Design review: an antibody Fv against the DUF5082 domain-containing protein from Ligilactobacillus

The starting design was an antibody Fv, a heavy-chain variable domain (HC) paired with a light-chain variable domain (LC). Its position on the target could not be modelled reliably, so none of its side chains could be assigned a partner at the outset. The target was the DUF5082 domain-containing protein from Ligilactobacillus, or possibly one domain of it. All structures and all verdicts on binding here were computed, not measured in the laboratory. Whether any of these designs really binds is unknown.

Residues are numbered sequentially along each chain as shown, not by an antibody numbering scheme.

Target sequence: MDREKIAAHARGQNMRTQALQKQSAARDLSGKQIAIEHKIERLEKALSSLSKDLNHANTWKNELLKLKTKGTRGFHGSRRNKANDNVDQTIDKLNSWLDAHKENKEVMTKKLRELQDQSQNMHSKVLALNNEATVLFSSAAYFLNM

Starting design, HC then LC: VH: QVQLQQSGAELVRPGTSVKISCKASGYFLIYRPIGWVKQRPGHGLEWIGDISLESGTTNYNEKFKGKATLTADTSSSTAYMQLSSLTSEDSAVYFCATYNFYLSYWGQGTTLTVSS VL: DIQMTQSSSSFSVSLGDRTTITCKASEDIFQGVAWFQQKPGNAPRLLISGASYLRTGVPSRFSGSGSGKDYTLSITSLQTEDVATYYCQQYYSRSITFGGGTKLEIK

This is the structural model for those sequences.
Amino acid sequence: MDREKIAAHARGQNMRTQALQKQSAARDLSGKQIAIEHKIERLEKALSSLSKDLNHANTWKNELLKLKTKGTRGFHGSRRNKANDNVDQTIDKLNSWLDAHKENKEVMTKKLRELQDQSQNMHSKVLALNNEATVLFSSAAYFLNM
Amino acid sequence: QVQLQQSGAELVRPGTSVKISCKASGYFLIYRPIGWVKQRPGHGLEWIGDISLESGTTNYNEKFKGKATLTADTSSSTAYMQLSSLTSEDSAVYFCATYNFYLSYWGQGTTLTVSS
Amino acid sequence: DIQMTQSSSSFSVSLGDRTTITCKASEDIFQGVAWFQQKPGNAPRLLISGASYLRTGVPSRFSGSGSGKDYTLSITSLQTEDVATYYCQQYYSRSITFGGGTKLEIK
Repeated sequence: MDREKIAAHARGQNMRTQALQKQSAARDLSGKQIAIEHKIERLEKALSSLSKDLNHANTWKNELLKLKTKGTRGFHGSRRNKANDNVDQTIDKLNSWLDAHKENKEVMTKKLRELQDQSQNMHSKVLALNNEATVLFSSAAYFLNM
Repeated sequence: QVQLQQSGAELVRPGTSVKISCKASGYFLIYRPIGWVKQRPGHGLEWIGDISLESGTTNYNEKFKGKATLTADTSSSTAYMQLSSLTSEDSAVYFCATYNFYLSYWGQGTTLTVSS
Repeated sequence: DIQMTQSSSSFSVSLGDRTTITCKASEDIFQGVAWFQQKPGNAPRLLISGASYLRTGVPSRFSGSGSGKDYTLSITSLQTEDVATYYCQQYYSRSITFGGGTKLEIK
């Protein structure tokens, strides 16, 4: 085997080794992407549940406000005023709950976007690594058959 | 809960066009593209393409370029697929689904019948 | 495009049996496989993503495995509600493709 064929064989083996390393990195990164997709699924379900609860709480608040506007049925104004005070206290608690969970919804939405971007970036990198490996395998085959 | 509601069944003549809608409900669908799939009896499932409701960015299966046109109305969270120059080969059930690499939440399907 | 082949178009199986459905890709797809169940008149239902990640609400008798080009969906104790057509989908490529489907029937 002449010196030129020995050098080509060594070059081909090196390219094959690099290709195998890129495939291994792509496989590892694909596994990490699956873990991120699991987090996305849990977060999407949590956000859907939170959005439903916020809508329900708003509906209930509006119904409590209707009870206040129907004010003074009956002959005891002071008893009706105590009932209105109890409704006001409940509405105040609902408003506090709504404000806190609206902020939680915003934080969770930002996190969902971050995870989706992370997953997209991982997928693009997996594709790039495997395209690079394919090119290296083709080049390695050329040099190994010289 | 995430829901995709598609427009109803269509019976149309060859050579015409049809537009199928897919209305998304649920907070998070604006962050996922909508994919479209064709299903004919005995032919399985074919990916047509996808569209971002947020940006309007589209990707098409090369087989369906010129046949399908995907559009979106972000304000109504609705994706549309227009099929043009209809033939009997276009008779199928068409699905929309949320898409981020794989299809996950599916619409109920829209049956298209192209009949002469 | 990456071709996905489901070599069996149908199986006849007994209730309670273990069943394995296979899907072969034309090139390595690095766990970029999803599995769907479809009953007549219904939309497909996502069962598994990432070759082996069981989606929430899917019974634990379903499982997925595989690597490289070769992937499987397993059902360990077949029940009457599992009678359906099962599709694989590769999503390693942006041009996603489906297998031809495998229909499970009860003996």

Each variant below was compared with the incumbent, meaning the best design up to that point.

1. The first variant carried one substitution, F to S at position 101 of HC, in the third heavy-chain loop (CDR-H3). Predicted affinity was lower, and the incumbent stayed as it was. The substitution exchanged a large aromatic side chain for a small polar one, removing most of the surface that residue could bury. Neither version had a dependable pose, however, so no target partner could be named for F101 or for S101. The loss of bulk is a possible reason for the result, but the contacts could not confirm it.

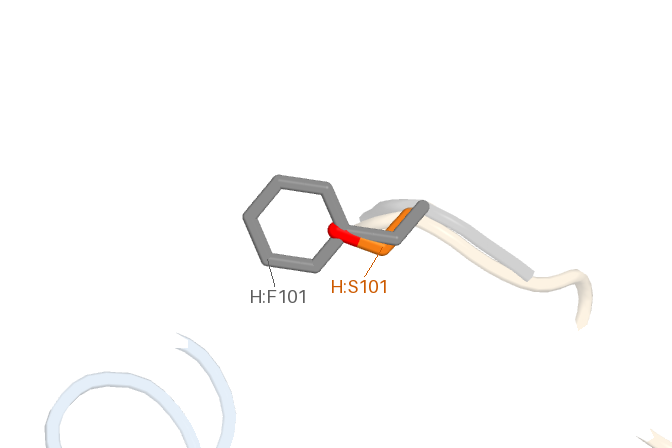
HC F101S, with the old side chain in gray and the new one in orange, the old binder being laid onto the new pose; no target residue (these would be blue) is close enough to be drawn. Throughout, dashed lines are the polar contacts of just the one model drawn; the description keeps to bonds found in a majority of the models.

2. The next variant changed R to S at position 32 of HC, in CDR-H1. This substitution was predicted to impair binding and was not kept. Arginine is long and positively charged, whereas serine is short and neutral, so the variant gave up any chance of a charge pairing at this position. As before, neither the incumbent nor the variant was placed reliably. What R32 had been doing at the interface therefore remained open.

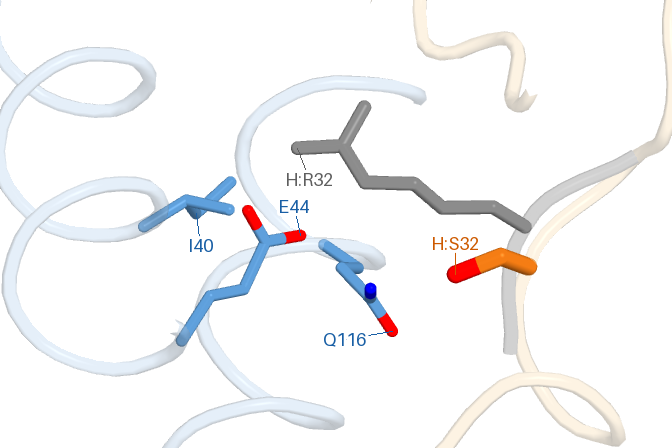
HC R32S, drawn with target residues I40, E44 and Q116.

3. Two substitutions came together here: Y to G at position 99 of HC, in CDR-H3, and Y to F at position 92 of LC, in CDR-L3. Predicted affinity was higher, and both were carried forward into a new incumbent. This design could be placed on the target with confidence. F92 of LC lay against V126, L127 and N130 of the target, while G99 of HC had no lasting contact there. Phenylalanine lacks tyrosine's hydroxyl, which probably suited the greasy V126 and L127. Since the two changes were never separated, the gain cannot be credited to either one.

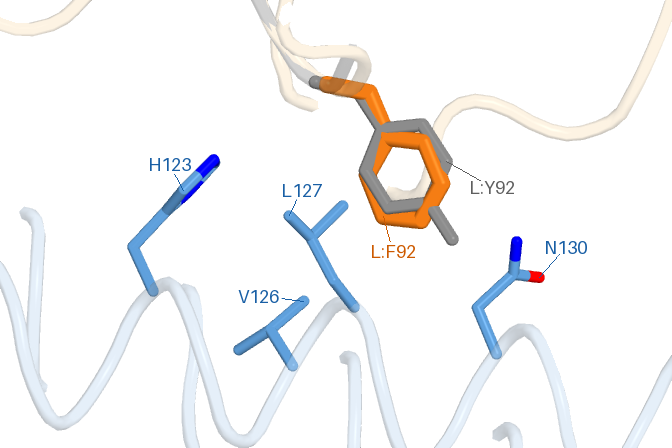
LC Y92F, drawn with target residues H123, V126, L127 and N130.

4. Position 54 of HC, in CDR-H2, was then changed from E to K. The substitution was predicted to impair binding, and the incumbent was retained. In the incumbent, E54 formed a salt bridge with R113 of the target, a pairing of opposite charges. Lysine reversed the charge on the binder's side, and the variant no longer had a trustworthy pose. The likely reason is that a positive side chain was poorly matched to the positive R113.

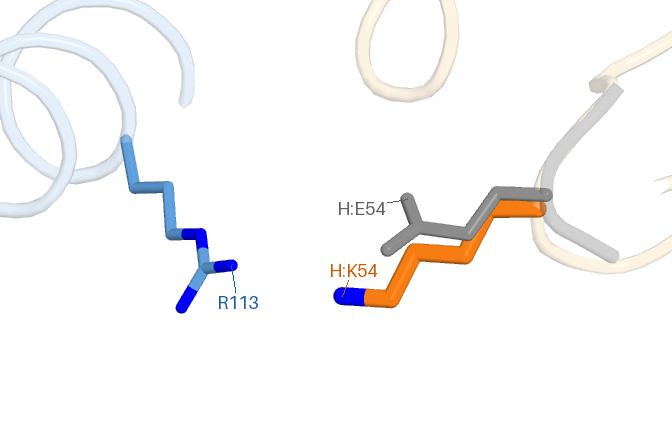
HC E54K, drawn with target residue R113.

5. This variant paired Y to F at position 31 of HC, in CDR-H1, with Y to L at position 53 of LC, in CDR-L2. Predicted affinity was lower, so neither was adopted. The contacts hardly hinted at why. Y31 had rested on T109 and R113 of the target; F31 kept both and added L112. At LC position 53, leucine still lay against H38, as tyrosine had. The listed contacts did not explain the result, and with both positions changed at once, neither could be singled out.

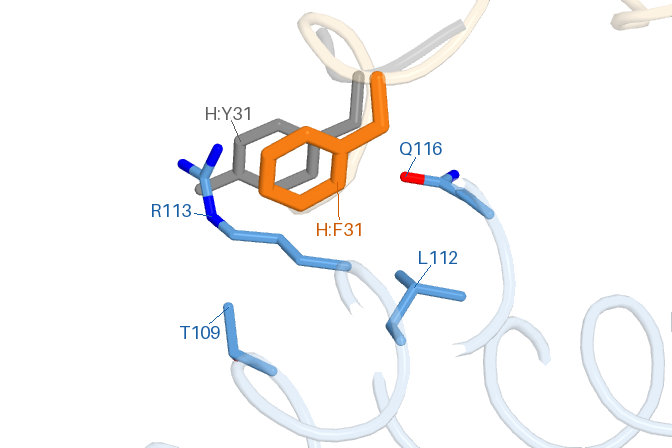
HC Y31F, drawn with target residues T109, L112, R113 and Q116.

6. R to Y at position 32 of HC, in CDR-H1, was combined with R to D at position 55 of LC, in CDR-L2. Predicted affinity was far lower, and the incumbent was left unchanged. Both arginines had been paired with acids on the target: HC R32 with E44, and LC R55 with E41, which it also packed against. Tyrosine carried no charge to replace the first pairing, and aspartate would have set a negative charge near the negative E41. Losing both charge matches may account for the large drop, though the variant's own pose was unreliable and the two effects could not be divided.

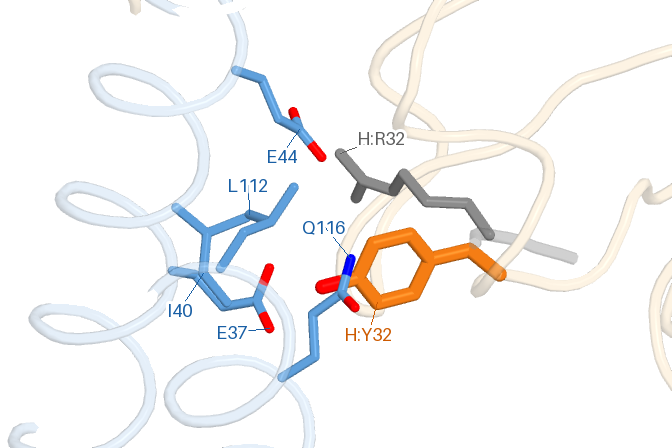
HC R32Y, with the variant laid onto the incumbent's pose and target residues E37, I40, E44, L112 and Q116 drawn.

7. Position 53 of LC, in CDR-L2, was changed again, this time alone and from Y to Q. The variant was predicted to impair binding and was set aside. In the incumbent, the ring of Y53 lay against H38 of the target. Glutamine is polar and has no ring, and no dependable contact could be assigned to it. A plausible reading is that this spot favored an aromatic side chain beside the histidine.

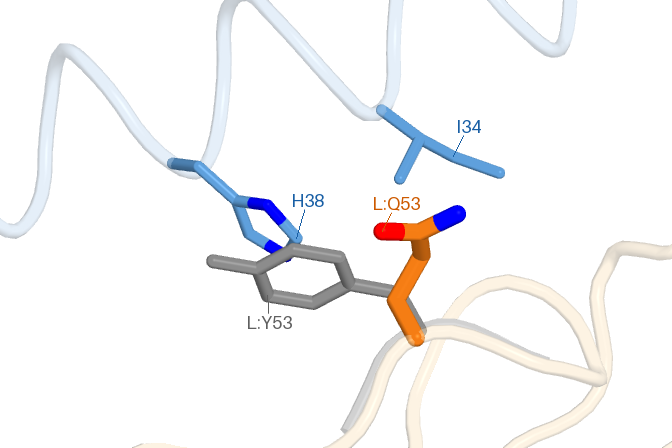
LC Y53Q, drawn with target residues I34 and H38.

8. In CDR-H3, N was replaced by R at position 100 of HC. Predicted affinity was far higher, and R100 became part of the incumbent. N100 had made a single hydrogen bond, to Q120 of the target. R100 instead formed a salt bridge with E37, packed against E37, I40 and Q116, and used its side chain to hydrogen-bond to the backbone of Q116. Nearby, HC Y102 gained a hydrogen bond and packing with E41, while HC F101 lost its contact with S119. The most likely reason for the gain is that a long, positive side chain could reach and pair with the acidic E37.

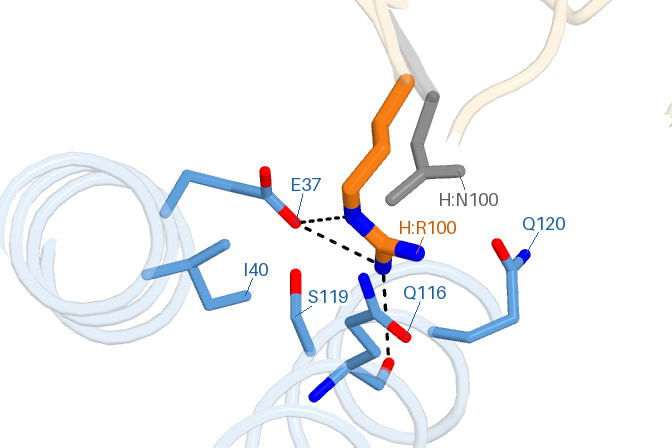
HC N100R, drawn with target residues E37, I40, Q116, S119 and Q120.

9. Two aromatic substitutions were made in HC: E to Y at position 54, in CDR-H2, and F to Y at position 101, in CDR-H3. Predicted affinity was far lower, and both were dropped. Y54 still touched R113 of the target, packing on it and forming a hydrogen bond, but the salt bridge made by E54 was gone. Y101 kept the contacts of F101 with E37 and H123. The lost charge pairing may have contributed. The added hydroxyl at position 101 could also have mattered, and the pair was not tested separately.

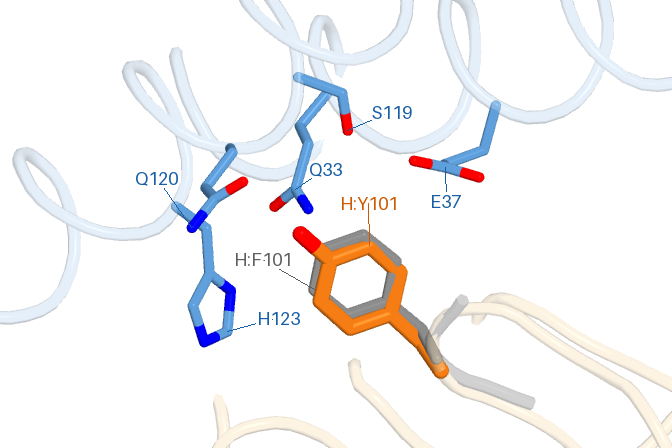
HC F101Y, drawn with target residues Q33, E37, S119, Q120 and H123.

10. A single substitution followed at position 54 of HC, in CDR-H2, from E to R. It was predicted to impair binding, so E54 remained in the incumbent. The salt bridge between E54 and the target's R113 was replaced by two positive side chains close together. Repulsion between like charges is the probable reason, and it agrees with the earlier result for lysine at this position.

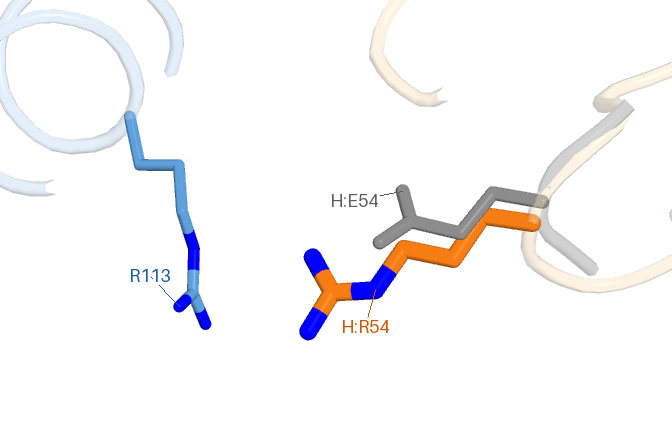
HC E54R, drawn with target residue R113.

11. Q was changed to L at position 31 of LC, in CDR-L1. Predicted affinity was essentially unchanged, and the incumbent was kept. Q31 had only grazed I34 of the target, whereas L31 packed against it, as might be expected of two greasy side chains. Elsewhere, HC R100 lost its packing against E37. The new contact and the lost one may have offset each other, although the contacts alone cannot prove it.

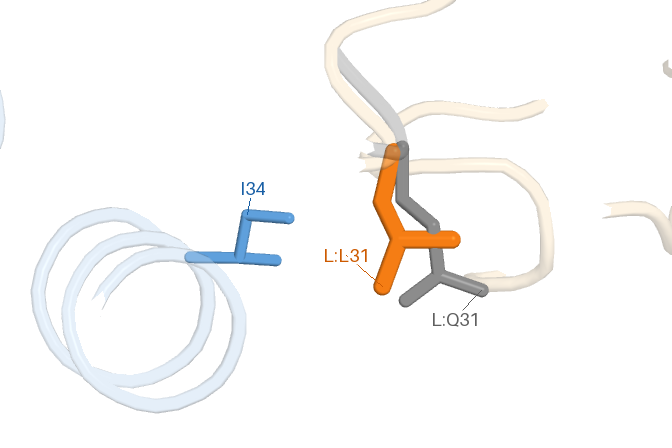
LC Q31L, drawn with target residue I34.

12. The substitution in this variant was S to K at position 104 of HC, near the end of CDR-H3. Predicted affinity was far lower, and S104 was retained. On paper the change looked well matched: S104 had made only marginal contact with E41 of the target, and K104 formed a salt bridge with it. HC Y31 also gained packing on L112, but HC Y102 lost its packing on E41. That one lost contact seems too small to explain so large a fall, and the reason stayed unclear. A new salt bridge, evidently, was no guarantee of a better prediction.

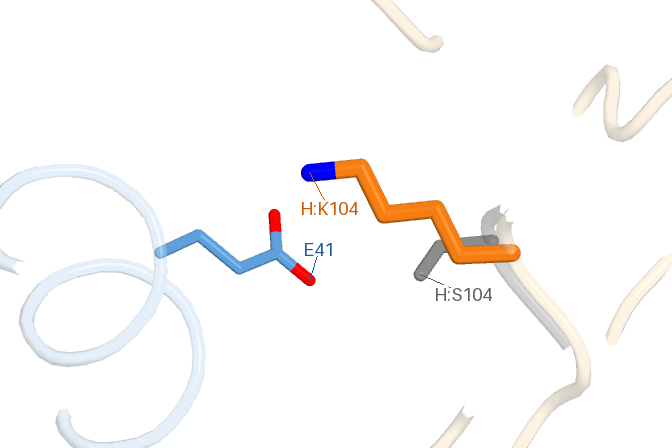
HC S104K, drawn with target residue E41.

13. Two CDR-H3 residues of HC were changed together, R to Q at position 100 and Y to N at position 102. The pair was predicted to impair binding and was rejected. Q100 had lost the salt bridge with E37 and the packing of R100, keeping only a marginal contact with Q120. N102 no longer reached E41, which Y102 had both packed against and hydrogen-bonded. HC F101 exchanged E37 for Q120, HC F28 gained L112, and LC Y53 gained a hydrogen bond to E41. The missing positive charge opposite E37 was a likely contributor, but the share due to position 102 remained unknown.

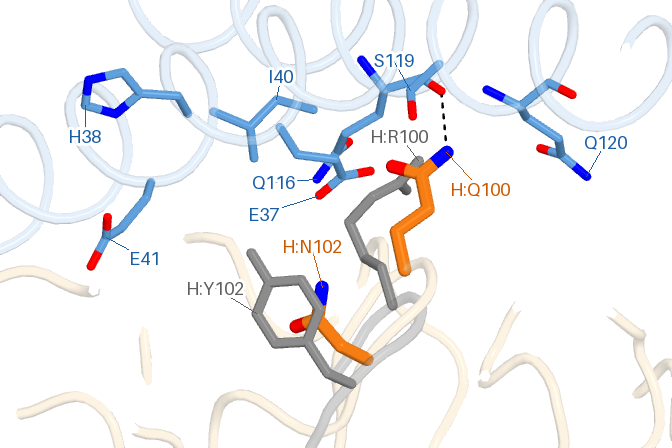
HC R100Q and Y102N, drawn with target residues E37, H38, I40, E41, Q116, S119 and Q120.

14. At position 91 of LC, in CDR-L3, Y was changed to F. Predicted affinity was higher, and F91 was carried forward into a new incumbent. Y91 had made only slight contact with H123 of the target, while F91 packed against I34. Without its hydroxyl, the ring was probably a better match for a greasy isoleucine.

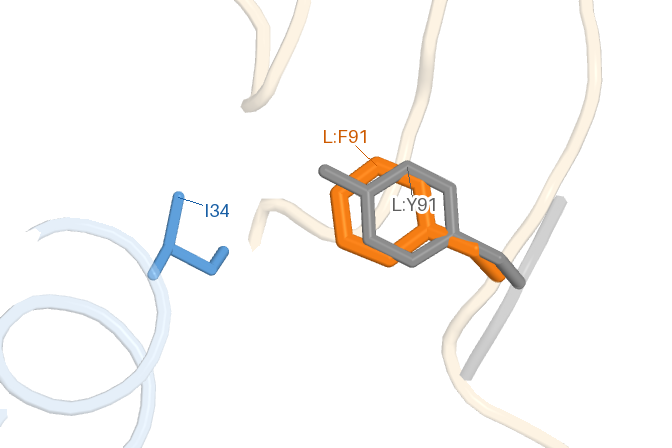
LC Y91F, drawn with target residue I34.

15. F was replaced by M at position 30 of LC, in CDR-L1. The prediction was about level with the incumbent, which was not replaced. Both side chains packed on A26, R27 and N130 of the target, and in both cases the binder's backbone at this position hydrogen-bonded to S30. Methionine is also large and mostly nonpolar, which probably explains why it could stand in for phenylalanine.

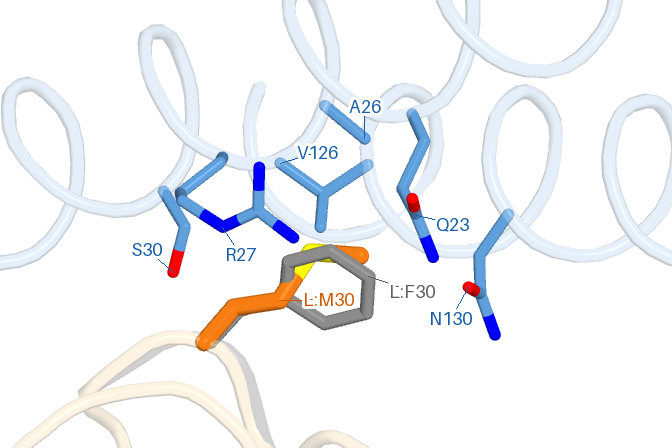
LC F30M, drawn with target residues Q23, A26, R27, S30, V126 and N130.

16. S was changed to Y at position 49 of LC, a framework residue beside the binding loops. Predicted affinity stayed about the same, and S49 was retained. Both residues hydrogen-bonded to H38 of the target, and the larger Y49 also packed on H38 and E41. LC Y53 gained packing on I34 and LC T56 on K45, while HC R100 lost its packing on E37. The extra contacts brought no clear predicted benefit, perhaps because of that loss.

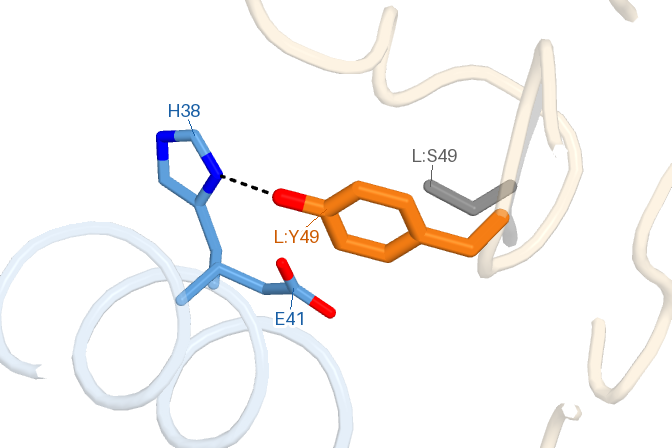
LC S49Y, drawn with target residues H38 and E41.

The best design overall was the incumbent that emerged from the fourteenth variant. It differed from the start by Y99G and N100R in HC and by Y91F and Y92F in LC, and its predicted affinity was far higher than that of the starting design.

Final design, HC then LC: VH: QVQLQQSGAELVRPGTSVKISCKASGYFLIYRPIGWVKQRPGHGLEWIGDISLESGTTNYNEKFKGKATLTADTSSSTAYMQLSSLTSEDSAVYFCATGRFYLSYWGQGTTLTVSS VL: DIQMTQSSSSFSVSLGDRTTITCKASEDIFQGVAWFQQKPGNAPRLLISGASYLRTGVPSRFSGSGSGKDYTLSITSLQTEDVATYYCQQFFSRSITFGGGTKLEIK

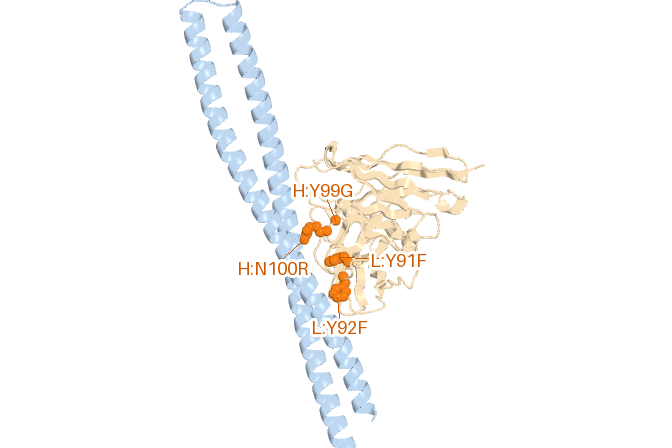
The whole final complex, with the target in pale blue, the binder in pale orange and the side chains that differ from the start shown as orange spheres.

What this target wants from a binder, as far as the predictions go, is charge matched to its helices and aromatic side chains over its greasy patches. The clearest lesson was at HC position 100, where arginine was strongly favored over asparagine and was modelled in a salt bridge with E37. HC position 54 favored a negative side chain opposite R113. Lysine and arginine each fared worse there alone, and tyrosine fared far worse in company with a second change. HC R32, facing E41 and E44, and LC R55, facing E41, also appeared worth keeping positive, though their joint replacement left their separate weights uncertain.

In LC, phenylalanine was favored at position 91, against I34. It also suited the surroundings of position 92, near V126 and L127, although that change arrived together with Y99G in HC. Position 53 favored tyrosine beside H38: glutamine was worse alone, and leucine was worse in a pair. At position 30, a large nonpolar side chain was enough, with phenylalanine and methionine about equal. Positions 31 and 49 tolerated change without clear gain.

HC F101, packed on E37 and H123, is best left alone: serine was worse, though judged without a reliable pose, and tyrosine was far worse alongside the loss of E54. The predictions advise against positive charge near R113, negative charge near E41 and lysine at HC position 104, even though that lysine found an acidic partner. A new contact was worth having only when the rest of the interface held, and several variants that gained contacts were predicted to bind no better, or worse.